Biochemist: We have a nanobody and its target, ArsD, an arsenical resistance operon repressor from Bacillota.

Target: MENQTKTKIIVYGLKNDAPAQSGGCGCGPEGCGPQATMGEMYDEMVADLSGKMDNLEFEFIDVMENDLDDESEVVDLMKKEFPIPYVQINDKLRFYGGISSQAIYNDITKA

Starting nanobody: DVQLQASGGGSVQAGGSLRLSCVASQNVSNFLGIGWYRQVPGSQRERVALILQAVIFYAGSVEGRFTISRDNAKNSIYLQMNNLKPEDSAVYYCRANLGRDYWGQGTQVTVSS

Predicted starting complex, target first:
Amino acid sequence: MENQTKTKIIVYGLKNDAPAQSGGCGCGPEGCGPQATMGEMYDEMVADLSGKMDNLEFEFIDVMENDLDDESEVVDLMKKEFPIPYVQINDKLRFYGGISSQAIYNDITKA
Amino acid sequence: DVQLQASGGGSVQAGGSLRLSCVASQNVSNFLGIGWYRQVPGSQRERVALILQAVIFYAGSVEGRFTISRDNAKNSIYLQMNNLKPEDSAVYYCRANLGRDYWGQGTQVTVSS
């Protein structure tokens, strides 16, 4: 029997669109040019965390391509206009408005 | 449940304009996401425009030419299409998401060169 409980990281967003808020890219005073899409930000997070940690599962859920009826917290936050992307770790929504590998790493390693 | 009725398609010369309409059976302000998609035979359906959480997203190929809007009083969603090109010819579908997806029937847009 597999003996490892995997940490499940689910990002909710729009795969082919950049976040509405551009402040998380770190581009300095000139701002970001064309922003990475949420899917690209997700892929970058996956690559970074996979290099640092084992026992991770990743999923990207495009909120316009998937049925969300069973994710009441996600839908509730969307109705309250909290900005996507959302990061859910082990079925708990932990972050919104961006995807930060460092924030996710700290959350997972800080039990 | 939710019914969407798309209309406004037709034939137009290149450079012309059309306005697509989509009437919803319930208040459009209740939807999490509202958008327009198009499909050419033999291709995958592509998103043209989306309103999600009061933010508007456009496909790069239509930005500056197409405008999505909504009129809550009329429970309607619009796509104003200006400077139409032959490559804009497709069946256009409106879509609404209220945690679940709802699709309208398509309306054909044909742009002649």

How does it sit?

Structural biologist: It has no reliable placement on ArsD. Every structure and outcome here is computed, not measured. Numbering runs sequentially along each chain, and each step is compared with the parent sequence, the best design so far.

Biochemist: Are L50I in CDR2 and R95K in CDR3 expected to increase affinity?

Structural biologist: No, essentially no change is expected. The edits preserve hydrophobicity and positive charge respectively, and the nanobody still finds no convincing pose. Neither is kept.

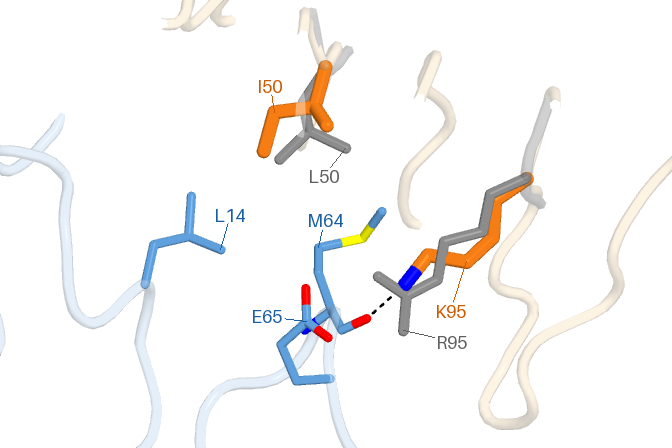
R95K and L50I near target Leu14, Met64 and Glu65, with old side chains gray, new ones orange and target residues blue. These views use one predicted model apiece and draw its polar contacts as dashes; the discussion ignores those that don't recur across predictions.

Biochemist: Claim: F57Y in CDR2 with L98Y in CDR3 makes a better binder. Agree?

Structural biologist: Agreed, it is predicted to bind better, and becomes the parent sequence. A pose emerges, with Tyr57 against target Leu14 and Asp17, where a ring with a polar tip plausibly suits the mixed surface. Tyr98 makes no consistent contact, though either edit could be responsible.

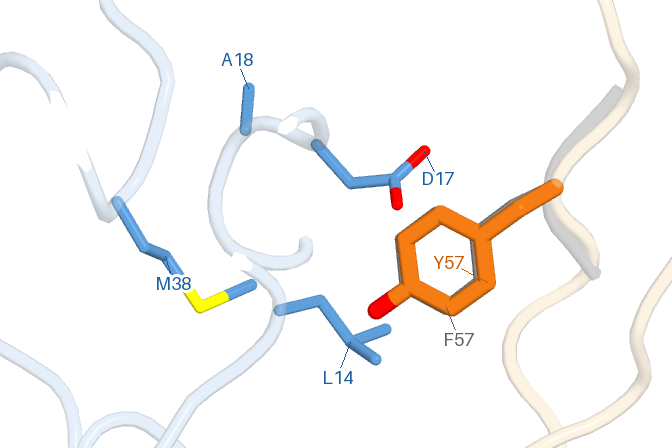
F57Y beside target Leu14, Asp17, Ala18 and Met38.

Biochemist: Could L52I and Q53V, both in CDR2, cost some grip?

Structural biologist: Yes, the predicted grip loosens sharply. In the parent, Leu52 rests on target Leu14 and Met78, while Gln53 hydrogen-bonds to target Tyr86 and the Phe82 backbone. Valine's side chain cannot make such bonds, which may be why the variant has no dependable pose.

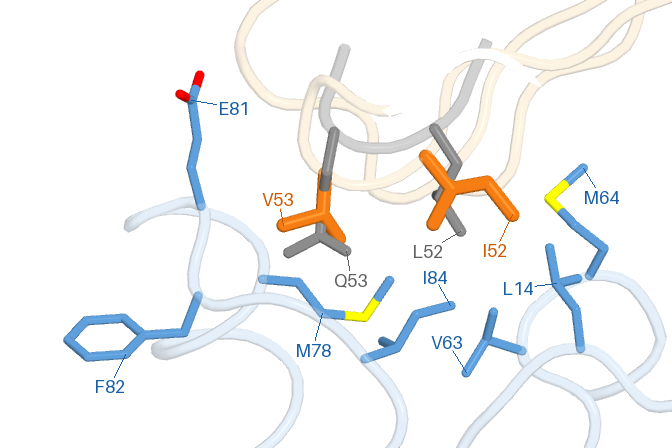
Q53V and L52I among target Leu14, Met78, Phe82 and Ile84.

Biochemist: Quick question: does Y57N, with G99V and D101G in CDR3, improve binding?

Structural biologist: Yes, predicted binding goes up, and all three carry forward. Asn57 trades the Leu14 contact for a hydrogen bond to target Asp17. Where Gly99 only grazed the target, Val99 lies along Leu68 to Asp70, pairing backbones with Leu68. Removing Asp101 probably relieves repulsion from target Asp67. Binder Tyr37 also gains a hydrogen bond to target Glu65, and Leu52 reaches target Val63 and Met64.

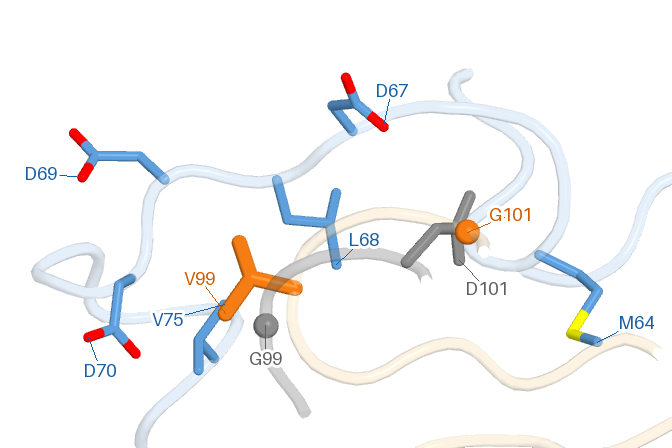
G99V and D101G beside target Asp67, Leu68, Asp69 and Asp70.

Biochemist: Are L52P and Y98W tolerated without loss of affinity?

Structural biologist: No, a large loss is predicted, with no trustworthy pose. Leu52 covers the target's hydrophobic patch of Leu14, Val63, Met64 and Met78, whereas Tyr98 only brushes target Lys79. Proline's short reach and constrained backbone make it the likelier culprit.

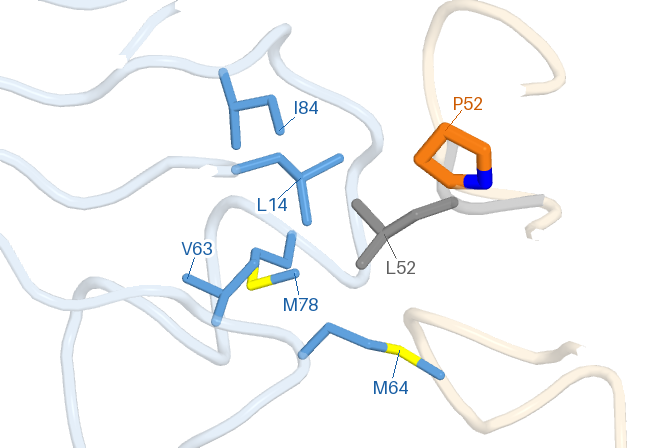
L52P laid onto the parent's pose, near target Leu14, Val63, Met64 and Met78.

Biochemist: Is A54S in CDR2 with G101Y expected to raise affinity?

Structural biologist: No, a steep decrease is expected, and the placement becomes uncertain. Ala54 and Gly101 merely skim target Ala20 and Asp67 respectively. Tyrosine might crowd that acidic loop, but such light contacts explain little.

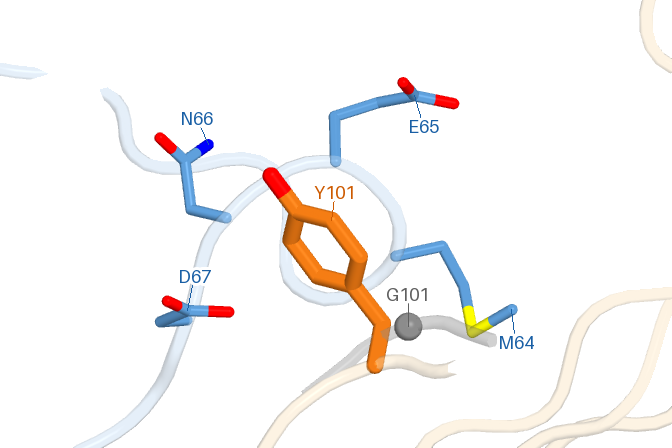
G101Y beside target Met64, Glu65, Asn66 and Asp67.

Biochemist: Claim: Q53D and R95T, plus R100Y in CDR3, beat the parent sequence.

Structural biologist: I disagree; predicted binding is far worse, without a settled pose. The parent's Gln53 hydrogen-bonds to target Tyr86 and the Phe82 and Ile84 backbones, Arg95 bonds to the target's Met64 backbone, and Arg100 lies against target Asp67. Losing two positive charges and adding a negative one probably suits this acidic surface poorly.

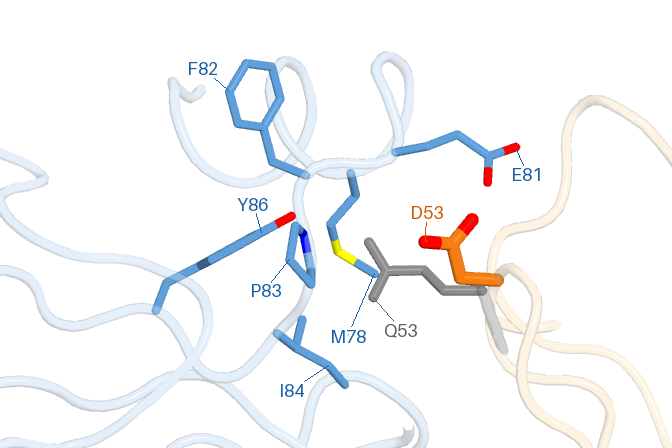
Q53D laid onto the parent's pose, near target Phe82, Ile84 and Tyr86.

Biochemist: Could R95N and V99K weaken the hold?

Structural biologist: Yes, the modelled hold weakens greatly, and no clear pose survives. Asparagine may be too short to replace Arg95 against target Met64. Lysine looks attractive where Val99 meets target Asp69 and Asp70, but added charge there does not rescue this pair.

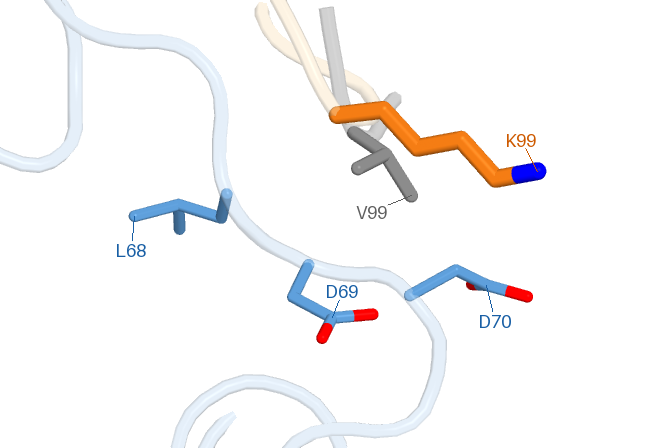
V99K beside target Leu68, Asp69 and Asp70.

Biochemist: Does L50S with V99I make it bind better?

Structural biologist: No, it is predicted to bind much worse, with no reliable placement. Serine would give up Leu50's hydrophobic contact with target Leu14 and Met64, while isoleucine adds bulk where the backbone pairs with target Leu68. Either could hurt.

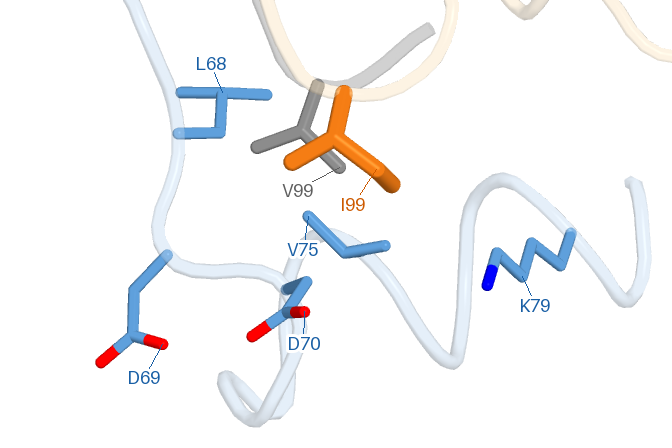
V99I near target Leu68, Asp69, Asp70 and Val75.

Biochemist: Can it take L52I and R100L without losing affinity?

Structural biologist: No, predicted affinity falls heavily. Ile52 keeps target Leu14 and Met64 but loses Val63 and Met78. Leu100 still touches target Asp67, without arginine's complementary charge. Poorer packing and weaker attraction may both contribute.

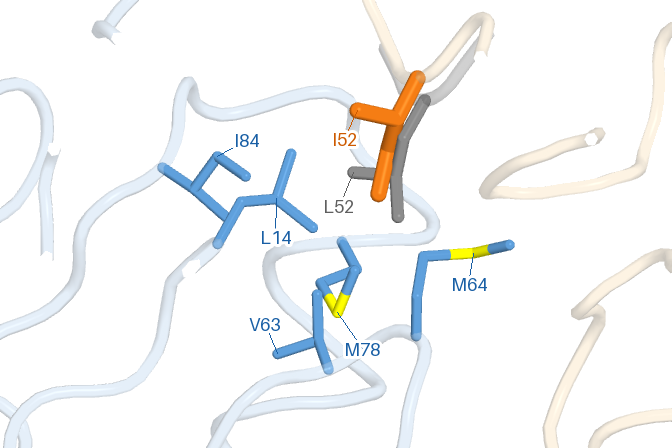
L52I among target Leu14, Val63, Met64 and Met78.

Biochemist: Should we expect higher affinity from G33T in CDR1 with R100K?

Structural biologist: No, much lower affinity is expected, and the pose is no longer well defined. Gly33 just touches target Met64, so threonine may not fit. Lysine preserves the charge next to target Asp67, though not arginine's shape.

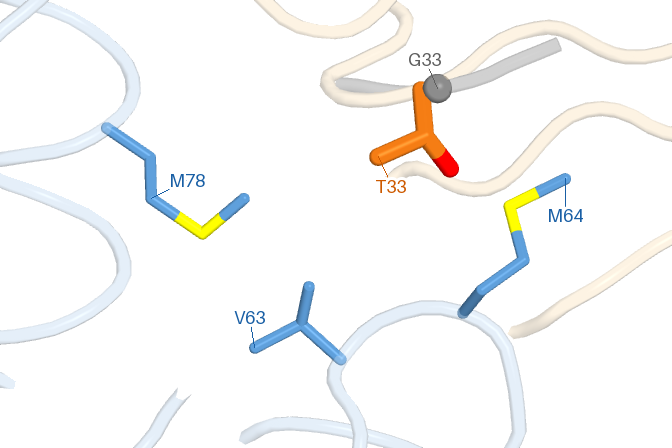
G33T near target Val63, Met64 and Met78.

Biochemist: Claim: Q53N, N57F and V99G together give a better binder.

Structural biologist: I disagree; it is predicted to bind worse. The shorter Asn53 keeps the bond to the target's Phe82 backbone but loses Ile84 and Tyr86. Phe57 touches target Leu14, Asp17 and Met38 but cannot hydrogen-bond to Asp17. Gly99 retains the backbone pairing with target Leu68. Binder Leu52 also loses most of its patch, so the blame is hard to assign.

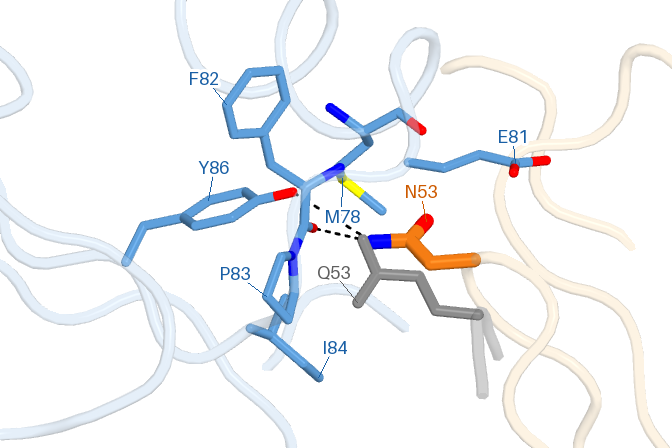
Q53N near target Glu81, Phe82, Ile84 and Tyr86.

Biochemist: Might L52I with N57F loosen the grip?

Structural biologist: Yes, considerably, in the prediction. Ile52 holds only target Met64 and Met78, and Phe57 again replaces the hydrogen bond to target Asp17 with packing. Binder Gln53 loses target Ile84 and Val55 loses target Leu14, suggesting that CDR2 seats less well overall.

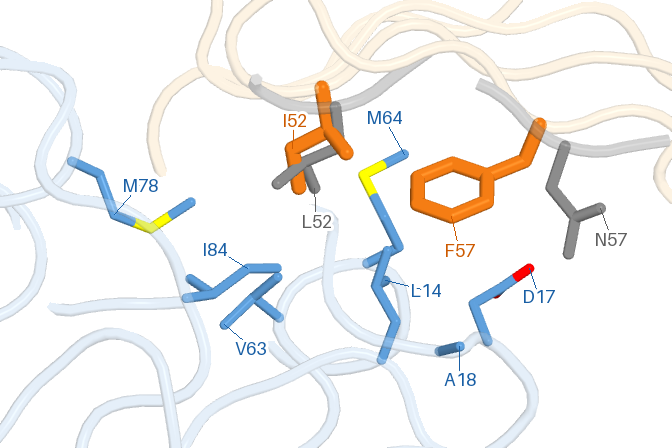
L52I and N57F near target Leu14, Asp17, Met64 and Met78.

Biochemist: Do G33M and A54M help binding?

Structural biologist: No, predicted binding drops a long way. Met33 reaches target Val63, Met64 and Met78, exactly the residues that binder Leu52 now loses, so it seems to displace the leucine. Met54 finds no lasting partner, and a new hydrogen bond from binder Tyr98 to target Lys79 does not compensate.

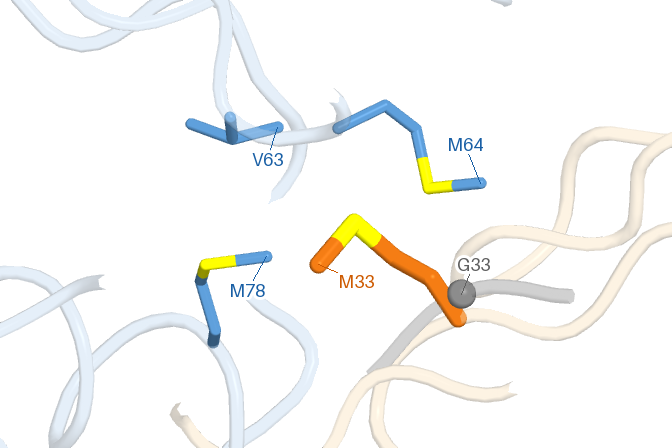
G33M beside target Val63, Met64 and Met78.

Biochemist: Are L32V in CDR1 and V99G tolerated?

Structural biologist: Yes, and predicted affinity even improves, making this the parent sequence. Val32 keeps leucine's contacts with target Met78 and Lys79, though Leu52 lets go of Met78. Gly99 sheds valine's packing, but now both its backbone and Arg100's hydrogen-bond to target Leu68 and Asp70. Glycine may let the loops fit more closely, although V99G also appears in an earlier losing combination and cannot take sole credit.

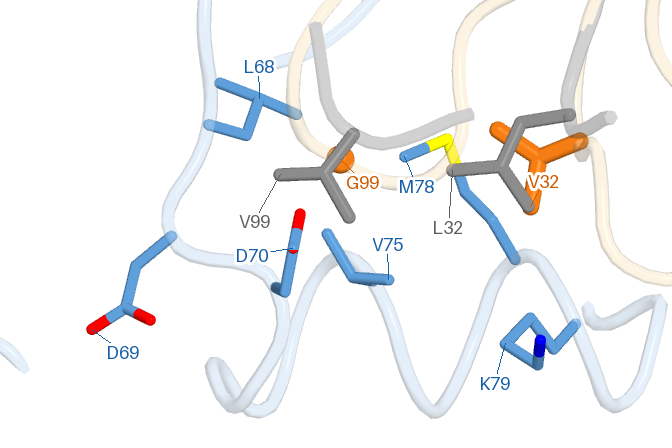
V99G and L32V near target Leu68, Asp70, Met78 and Lys79.

Biochemist: Is G35L in CDR1 with G101N expected to increase affinity?

Structural biologist: No, a large decrease is expected. Leu35, like glycine, hardly reaches target Met64. Asn101 keeps the backbone bond to target Asp67 and adds a bond to the Asn66 backbone. However, binder Tyr37 loses target Glu65, Leu52 loses Val63, and Arg95 stops packing against Met64, as though the added bulk shifts the interface.

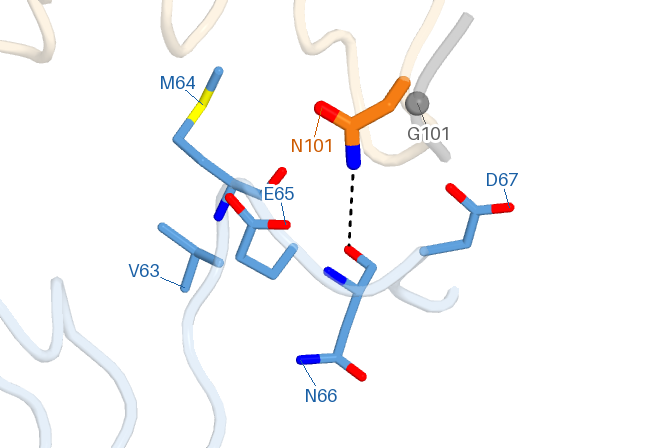
G101N beside target Glu65, Asn66 and Asp67.

Biochemist: Claim: on this parent, L52I with Q53V binds better.

Structural biologist: I disagree; predicted binding is worse. Ile52 keeps leucine's contacts and adds target Met78. Val53 leans on target Met78 and Glu81, giving up the hydrogen bonds to the Phe82 and Ile84 backbones. Those bonds seem to matter more than the extra packing, though binder Leu50 also loses target Met64 and Gly99 its bond to Asp70.

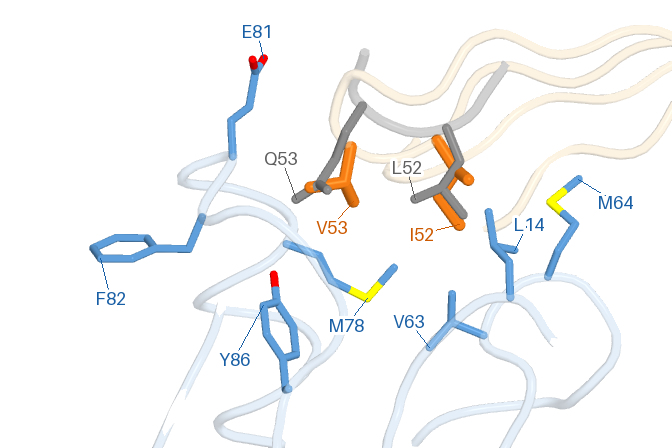
Q53V and L52I among target Leu14, Met64, Met78, Glu81 and Phe82.

Biochemist: Which design comes out best?

Structural biologist: The one carrying L32V, F57N, L98Y and D101G, with position 99 back at glycine. It is predicted to bind far better than the start, although its modelled interface is only moderately certain.

Best design: DVQLQASGGGSVQAGGSLRLSCVASQNVSNFVGIGWYRQVPGSQRERVALILQAVINYAGSVEGRFTISRDNAKNSIYLQMNNLKPEDSAVYYCRANYGRGYWGQGTQVTVSS

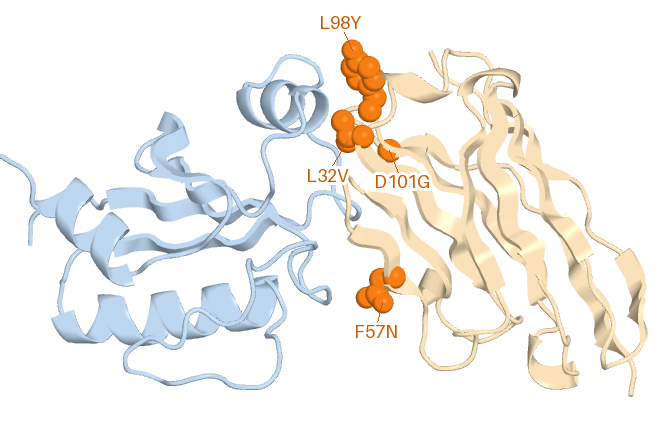
The whole final complex, with the target pale blue, the binder pale orange and side chains that differ from the start as orange spheres.

Biochemist: So what does this target want from a binder?

Structural biologist: The predictions favor a hydrophobic center surrounded by hydrogen bonds. Binder Leu50, Leu52 and Val55 gather around target Leu14, with the leucines also covering Met64, while Val32 meets target Met78 and Lys79. Position 53 favors glutamine, long enough to bond to the target's Phe82 and Ile84 backbones. Target Asp17 takes a hydrogen bond from Asn57 and a salt bridge from framework Arg47, and target Glu65 bonds to framework Tyr37.

In CDR3, Arg95 and Asn97 bond to the target backbone around Met64, and Gly99, Arg100 and Gly101 use their own backbones to hold the acidic stretch from target Asp67 to Asp70.

The predictions argue against an acid at binder position 101, against enlarging the glycines at 33, 35 and 101, and against replacing Leu52, Gln53, Arg95 or Arg100. Since edits always come in groups, these preferences are inferences from combinations.